Mutating a nanobody against a SprT-like protein

The target is a SprT-like domain-containing protein from Terriglobia: MPDLRGAAVRVESAAGLRDRRGPVHAGAFLRERRIALDCTRAEFPRILVHEVAHFAWLRLGNAARRSYENVVSAELRRGTRGELGWSAEWRKIALAEGDEVRRTRRWREYCCESFCDTAAWMYSGLRQHEEFTLGTRGRRARREWFERNVGERALSI

The starting nanobody, numbered sequentially rather than by an antibody scheme, is: QVQLVETGGGLVQPGGSLRLSCTASGFTFSSYTMHWVRQAPGKGLEWLSGISFNGILGFYADSVKGRFTISRDNAKNTLYLQMNSLQPDDTAVYFCAKGKGPGIGGDMDYWGQGTQVTVSS

Folding the sequences together gives this model.
């Protein structure tokens, strides 16, 4: 995992976490600088990195966010199936015609979750997971983006 | 030689606050996670809090979340525990512990001698 830079974040266990869709395994509370986890020990590294990545996504400049959006836009234009986590996968499936072009809330949330799931794939130490369904071409393109834009540099959160 | 020295313990009234310090030497402090553990009279060790090597991620046991805050100053080789809203069952010897590596889930390999915290009227 790249070196983290910024104000401290509290990581706490929780039970019965929910969002508007129902039970969830984790949440990032950006203003509070808090991460709540309700996940198994086996899932902990992947879920933690995903939640930390929400802080990182917020700290990216617009140019960096747009360049990542271009990576996933190219995937959609090629008809690329799969993702690097369920959070991104279900949002990708829920995209409607015009969401990408208009950069709707659904599109922006998909891009954020895609970034977070990709960070978890890159940095959690897991080589395989049932939710890692994105093919080699997509993985290569996303890895190259992270190496160029995150690389060895400290990641602001 | 690894050394961890806790200071800042003492007697405090219920509802009070204390700040513990742990000064480290004999290893590269900024490369390791650090932890606070306590032992109440007649009881086993209780892990309270851990902090990542760079100080950004703090982890807390349910018994102390919201009341205790872990922090570190890598320039001073010092670990801190701010304890607020102390209650009599927080009475214990508090130990600083070094993680074996940068990851919070790892074992602790070196411990300080501890500092006594007593919460009593």
């Amino acid at each position: 995992m790249p070196d983290l830079r910024g104000a401290a974040v509290r990581v706490e266990s929780a039970a019965g976490l929910r969002d508007r869709r129902g039970p969830v395994h984790a949440g990032a509370f950006l203003r509070e600088r808090r991460i709540a986890l309700d996940c198994t020990r086996a899932e902990f590294p992947r879920i933690l990195v995903h939640e930390v990545a929400h802080f990182a996504w917020l700290r990216l400049g617009n140019a960096a966010r747009r360049s990542y959006e271009n990576v996933v836009s190219a995937e959609l234009r090629r008809g690329t199936r799969g993702e690097l986590g369920w959070s991104a996968e279900w949002r990708k499936i829920a995209l409607a015609e015009g969401d990408e072009v208009r950069r709707t809330r659904r599109w922006r949330e998909y891009c954020c979750e895609s970034f977070c799931d990709t960070a978890a794939w890159m940095y959690s130490g897991l080589r395989q997971h049932e939710e890692f369904t994105l093919g080699t071409r997509g993985r290569r393109a996303r890895r190259e983006w992270f190496e160029r834009n995150v690389g060895e540099r400290a990641l602001s959160i | 030689q690894v050394q961890l020295v806790e200071t800042g313990g003492g007697l405090v009234q219920p509802g009070g606050s204390l700040r513990l310090s742990c000064t480290a030497s004999g290893f590269t402090f900024s490369s390791y996670t650090m932890h606070w553990v306590r032992q109440a009279p007649g009881k086993g060790l209780e892990w309270l809090s851990g902090i990542s090597f760079n100080g950004i991620l703090g982890f807390y046991a349910d018994s102390v979340k919201g009341r205790f805050t872990i922090s570190r100053d890598n320039a001073k080789n010092t670990l801190y525990l701010q304890m607020n809203s102390l209650q009599p069952d927080d009475t214990a010897v508090y130990f600083c512990a070094k993680g074996k590596g940068p990851g919070i889930g790892g074992d602790m390999d070196y411990w300080g001698q501890g500092t006594q915290v007593t919460v009593s009227s």

All structures and binding outcomes here are computed predictions, not laboratory measurements.

The first trial is G58I, in the binder's CDR2, where the backbone of G58 hydrogen-bonds to the backbone of target strand residues V9 and V11. At a quick look, the mutation seems to hurt predicted binding, so the starting design remains the incumbent, the best so far. The variant has no reliably placed complex. Isoleucine branches right beside the backbone, which may be awkward where two strands pair.

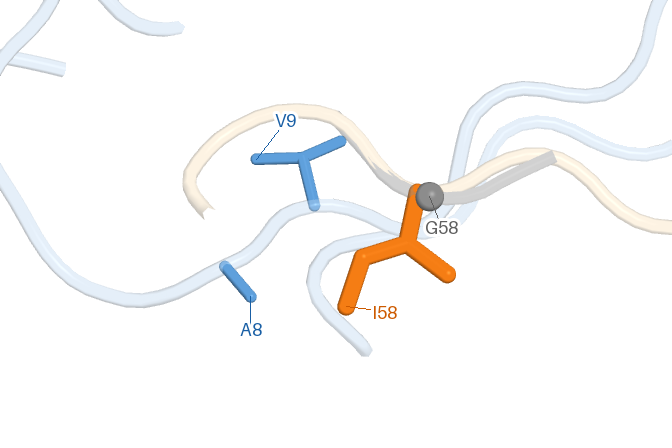
G58I near target A8 and V9, with the old side chain in gray, the new one in orange and target residues in blue. Throughout, dashed lines are the polar contacts of just the one model drawn; a bond that most other predictions lack is treated as absent in the text.

I56Y changes a CDR2 residue that rests against target L4 and I157 and makes a backbone hydrogen bond with V9. In this variant, predicted recognition of the target is far poorer, and I56 stays. No dependable binding position emerges, perhaps because tyrosine's large, polar-tipped ring does not fit this hydrophobic spot.

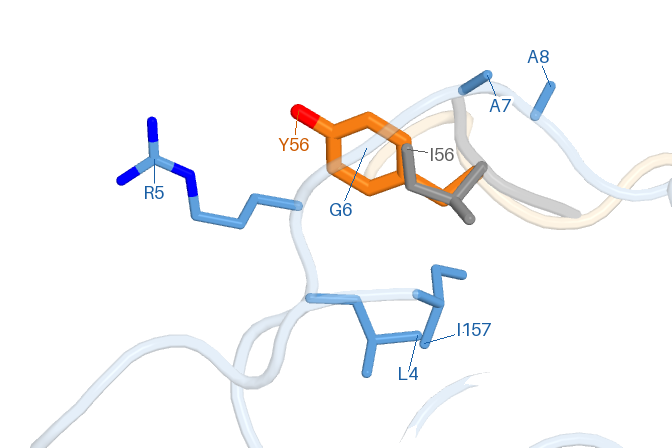
I56Y beside target residues L4 through A8 and I157.

G55P replaces the neighboring binder glycine, which only grazes target A8. With proline present, modelled binding appears greatly diminished, and the mutation is dropped. The nanobody's placement becomes uncertain. Glycine allows backbone angles that proline forbids, so G55 probably matters for the shape of the CDR2 turn.

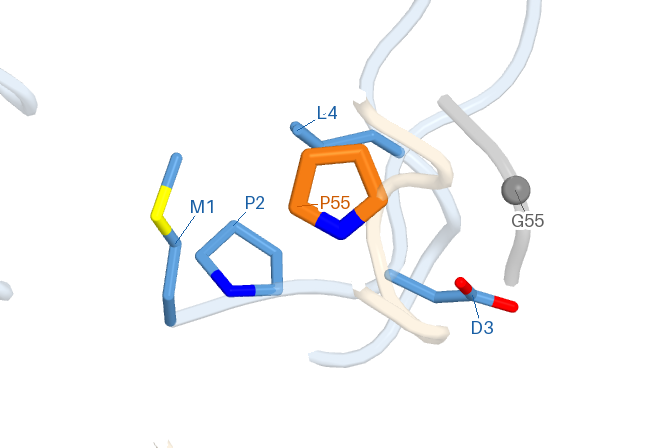
G55P laid onto the earlier design's pose, near target M1, P2, D3 and L4.

G58L returns to the binder glycine that pairs with target V9 and V11. Placed in the incumbent, it seems highly favorable to predicted binding, and it is carried forward. L58 keeps the backbone bonds and lays its side chain against target A8 and R10. Elsewhere, binder L57 loses contact with V9, binder Y60 loses its hydrogen bond to R10, and binder D62 now bonds to S13 through its backbone. Leucine branches farther out than isoleucine, which likely lets it cover alanine and arginine's hydrocarbon stem without crowding the strands.

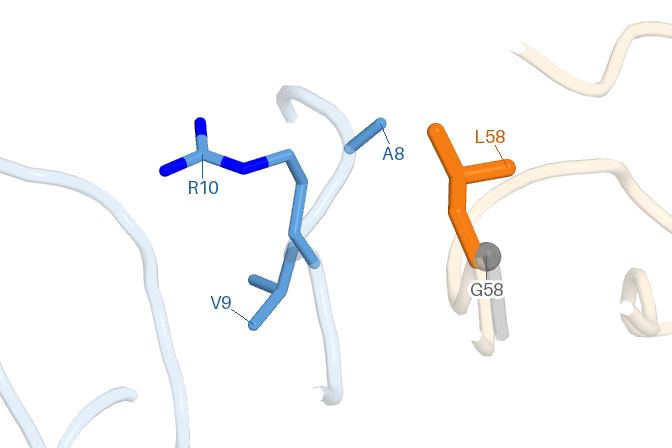
G58L alongside target A8, V9 and R10.

The next trial examines I56G, at the binder position that contacts target L4 and I157. Predicted binding is sharply diminished by it, and the incumbent stands. No trustworthy complex results. Glycine has no side chain, so it presumably leaves these hydrophobic residues uncovered and may loosen the loop too.

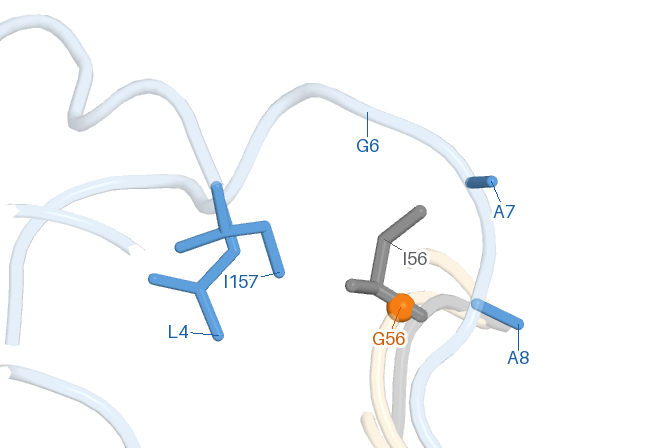
I56G with target L4, G6, A7, A8 and I157.

G106L alters a residue in the binder's CDR3 that has no consistent contact with the target. Following this mutation, the target is expected to be bound better than by the incumbent, so the variant takes over. L106 makes no lasting contact either, but binder I104 gains packing against target helix residues P45 and L48, while D62 loses its backbone bond to target S13. The benefit looks indirect: replacing a flexible glycine may settle CDR3 against the helix.

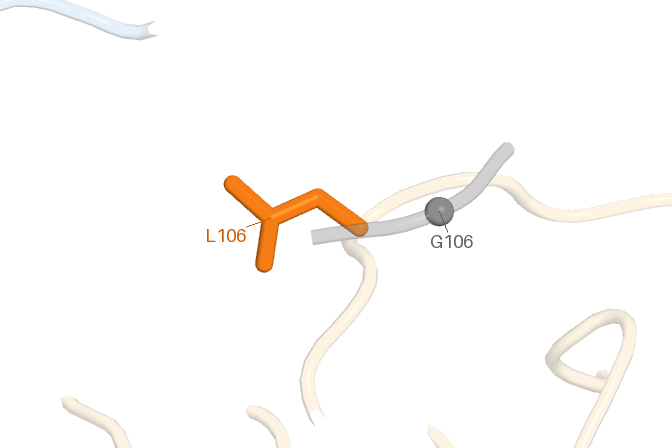
G106L, with no target residue close enough to be drawn.

I104L swaps isomers at the CDR3 position now touching target F44, P45 and L48. On a quick pass, the prediction seems about binding-neutral, and the incumbent keeps I104. Of those partners, L104 retains only L48. This suggests that a hydrophobic side chain of about this size suffices, with some latitude in shape.

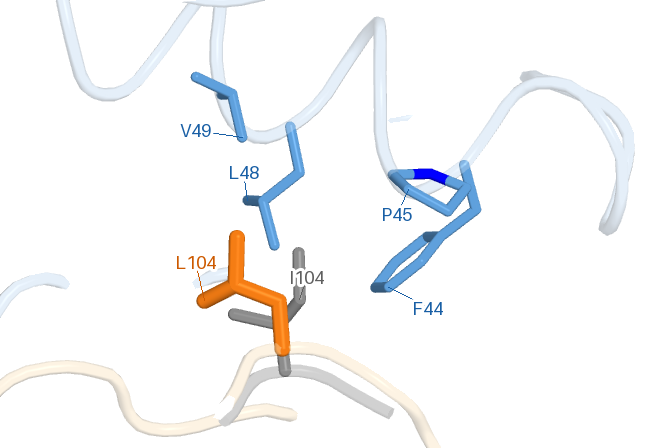
I104L beside target F44, P45, L48 and V49.

L57K changes a CDR2 leucine that leans on target L4. The variant's computed recognition of the target is far poorer, so L57 remains. The complex cannot be modelled with confidence. The surrounding target residues are hydrophobic, and burying lysine's charge among them is probably costly.

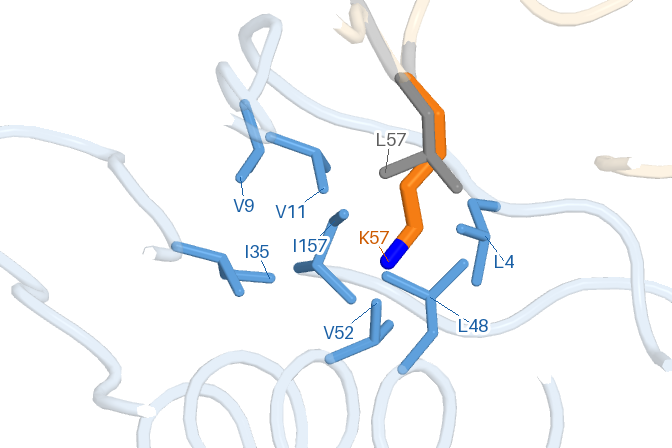
L57K laid onto the earlier design's pose, among target L4, V9, V11, I35, L48, V52 and I157.

F59L replaces the CDR2 ring that contacts target V11 on the strand and F44 and L48 on the helix. In its presence, predicted binding appears diminished, and F59 is retained. L59 still meets V11 and F44 but misses L48, and binder I104 loses target P45. The larger ring seems better able to fill the space between strand and helix.

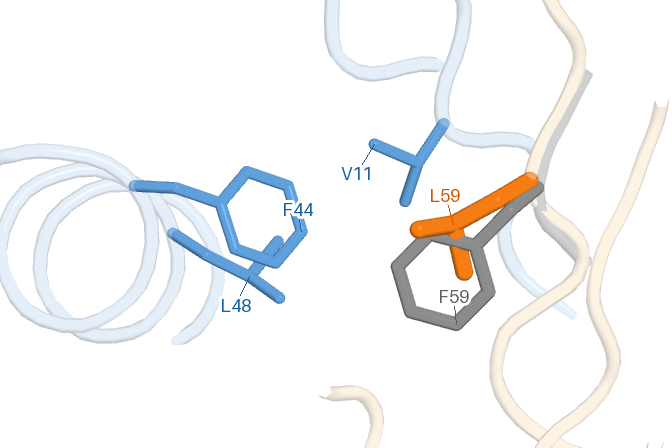
F59L with target V11, F44 and L48.

L58I revisits the binder residue that covers target A8 and R10 while pairing with V9 and V11. Set into the incumbent, it seems strongly unfavorable to predicted binding and is discarded. I58 preserves the backbone bonds and the A8 contact but loses R10, while binder D62 regains its backbone bond to S13. Since isoleucine also trails glycine here, lost packing is probably only part of the story, and its early branch may itself be a burden.

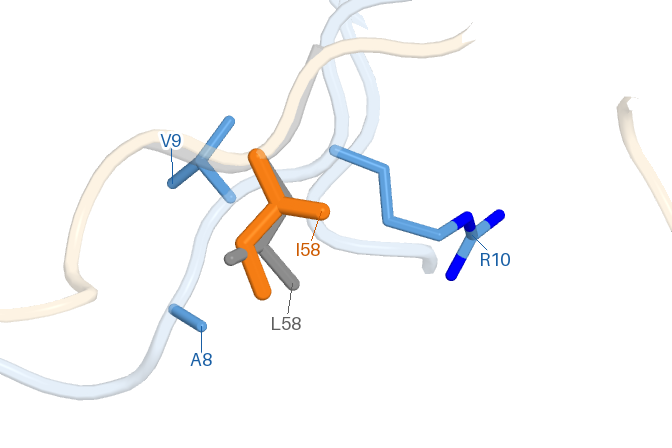
L58I alongside target A8, V9 and R10.

Next comes N54S, at a CDR2 asparagine that hydrogen-bonds to the backbone of target L4. Modelled binding is greatly diminished by it, leaving the incumbent unchanged. S54 has no persistent contact with the target. Serine can form hydrogen bonds, but it is probably too short to make this one.

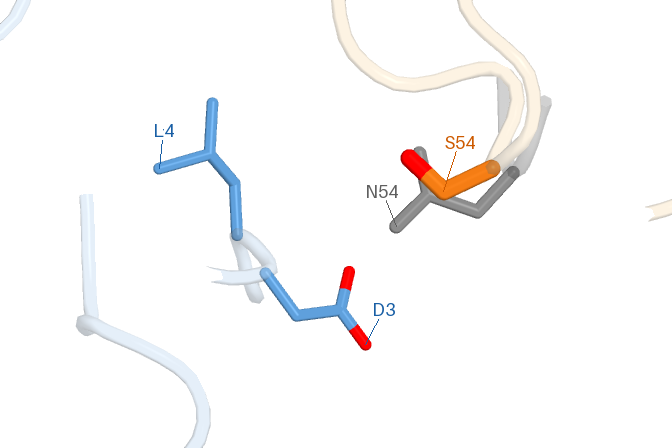
N54S near target D3 and L4.

I56L moves a methyl group in the binder side chain that sits against target L4 and I157. After this change, the target is expected to be bound far worse than by the incumbent, which keeps I56. L56 holds on to L4 and the V9 backbone bond, but trades I157 for target loop residues R5 and G6. Binder I104 also picks up target M1. These additions apparently cannot replace isoleucine's fit against L4 and I157 together.

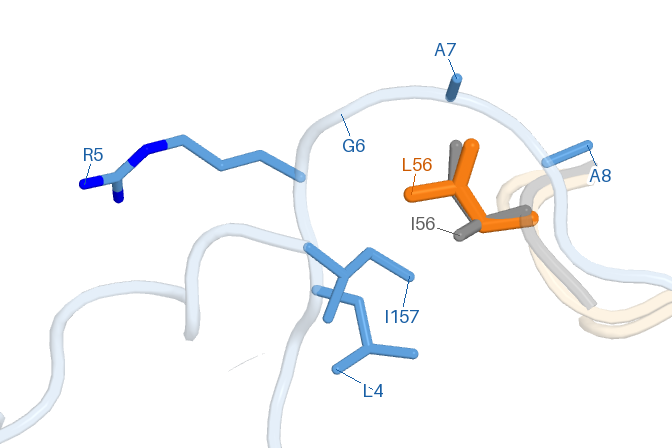
I56L beside target residues L4 through A8 and I157.

L57M puts a longer, unbranched side chain where the binder's leucine meets target L4. In brief, it seems to hurt predicted binding, and it is not kept. M57 reaches both L4 and V52, and binder D62 touches target S13, but binder I104 loses P45. The contacts do not clearly explain the decline, though methionine's flexibility may carry a cost.

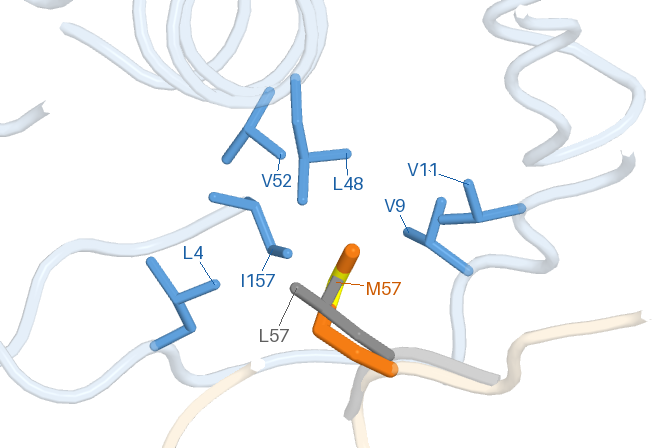
L57M among target L4, V9, V11, L48, V52 and I157.

N54W exchanges the binder amide bonded to target L4's backbone for an aromatic side chain. In this variant, predicted recognition is far poorer, so N54 stays. W54 presses against L4 without the hydrogen bond. Binder L58 also loses target R10, K65 loses its bond to target S13's backbone, and I104 loses target P45. Tryptophan's bulk may shift the whole interface, and the missing bond, shared with N54S, is a likely common cause.

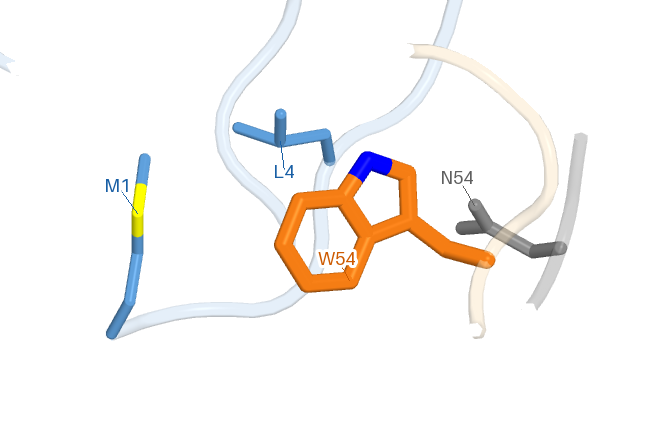
N54W near target M1 and L4.

P102K changes a CDR3 proline that makes no regular contact with the target. With lysine present, predicted binding appears enhanced, and the variant becomes the incumbent. K102 forms a salt bridge with target D3, while binder L106 now meets target F44 and binder D62 meets S13. The charge pairing is a plausible cause, although removing proline may also let the loop settle differently.

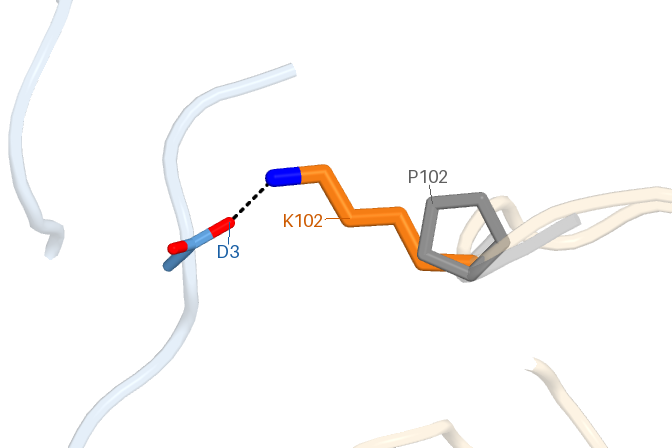
P102K with target D3.

The best design overall combines G58L, G106L and P102K, and is predicted to bind far better than the start: QVQLVETGGGLVQPGGSLRLSCTASGFTFSSYTMHWVRQAPGKGLEWLSGISFNGILLFYADSVKGRFTISRDNAKNTLYLQMNSLQPDDTAVYFCAKGKGKGIGLDMDYWGQGTQVTVSS

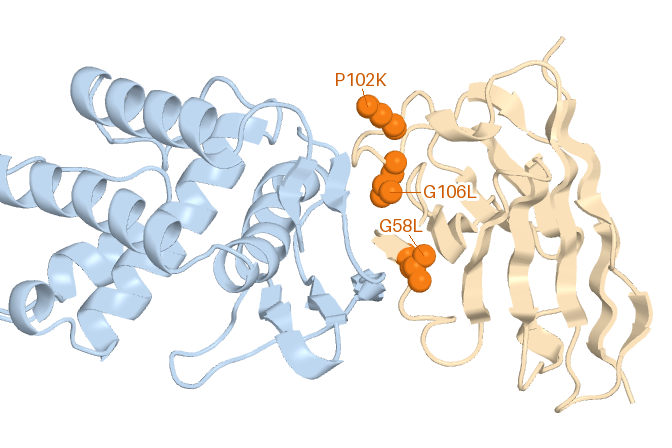
The whole final complex, with the target in pale blue, the binder in pale orange and side chains that differ from the start as orange spheres.

For this target, the predictions favor a binder that pairs backbone to backbone with the strand from V9 to S13, here through I56, L58 and framework Y60, with D62 and K65 adding contacts at the S13 end. In CDR2, side chain shape matters as much as hydrophobicity. Among the residues tried, the predictions prefer isoleucine at 56 against target L4 and I157, leucine at 57 against L4, leucine at 58 over A8 and R10, and phenylalanine at 59 spanning V11, F44 and L48. They also favor asparagine at 54 for its bond to target L4's backbone, and glycine at 55.

In CDR3, the predictions favor lysine at 102 opposite target D3, with isoleucine or leucine at 104 and leucine at 106 facing the target helix. They disfavor serine or tryptophan at binder position 54, proline at 55, a much larger or smaller residue at 56, and lysine at 57. Even the conservative swaps I56L, L57M, L58I and F59L carry a predicted cost, so similar chemistry is no guarantee of a similar fit along this strand.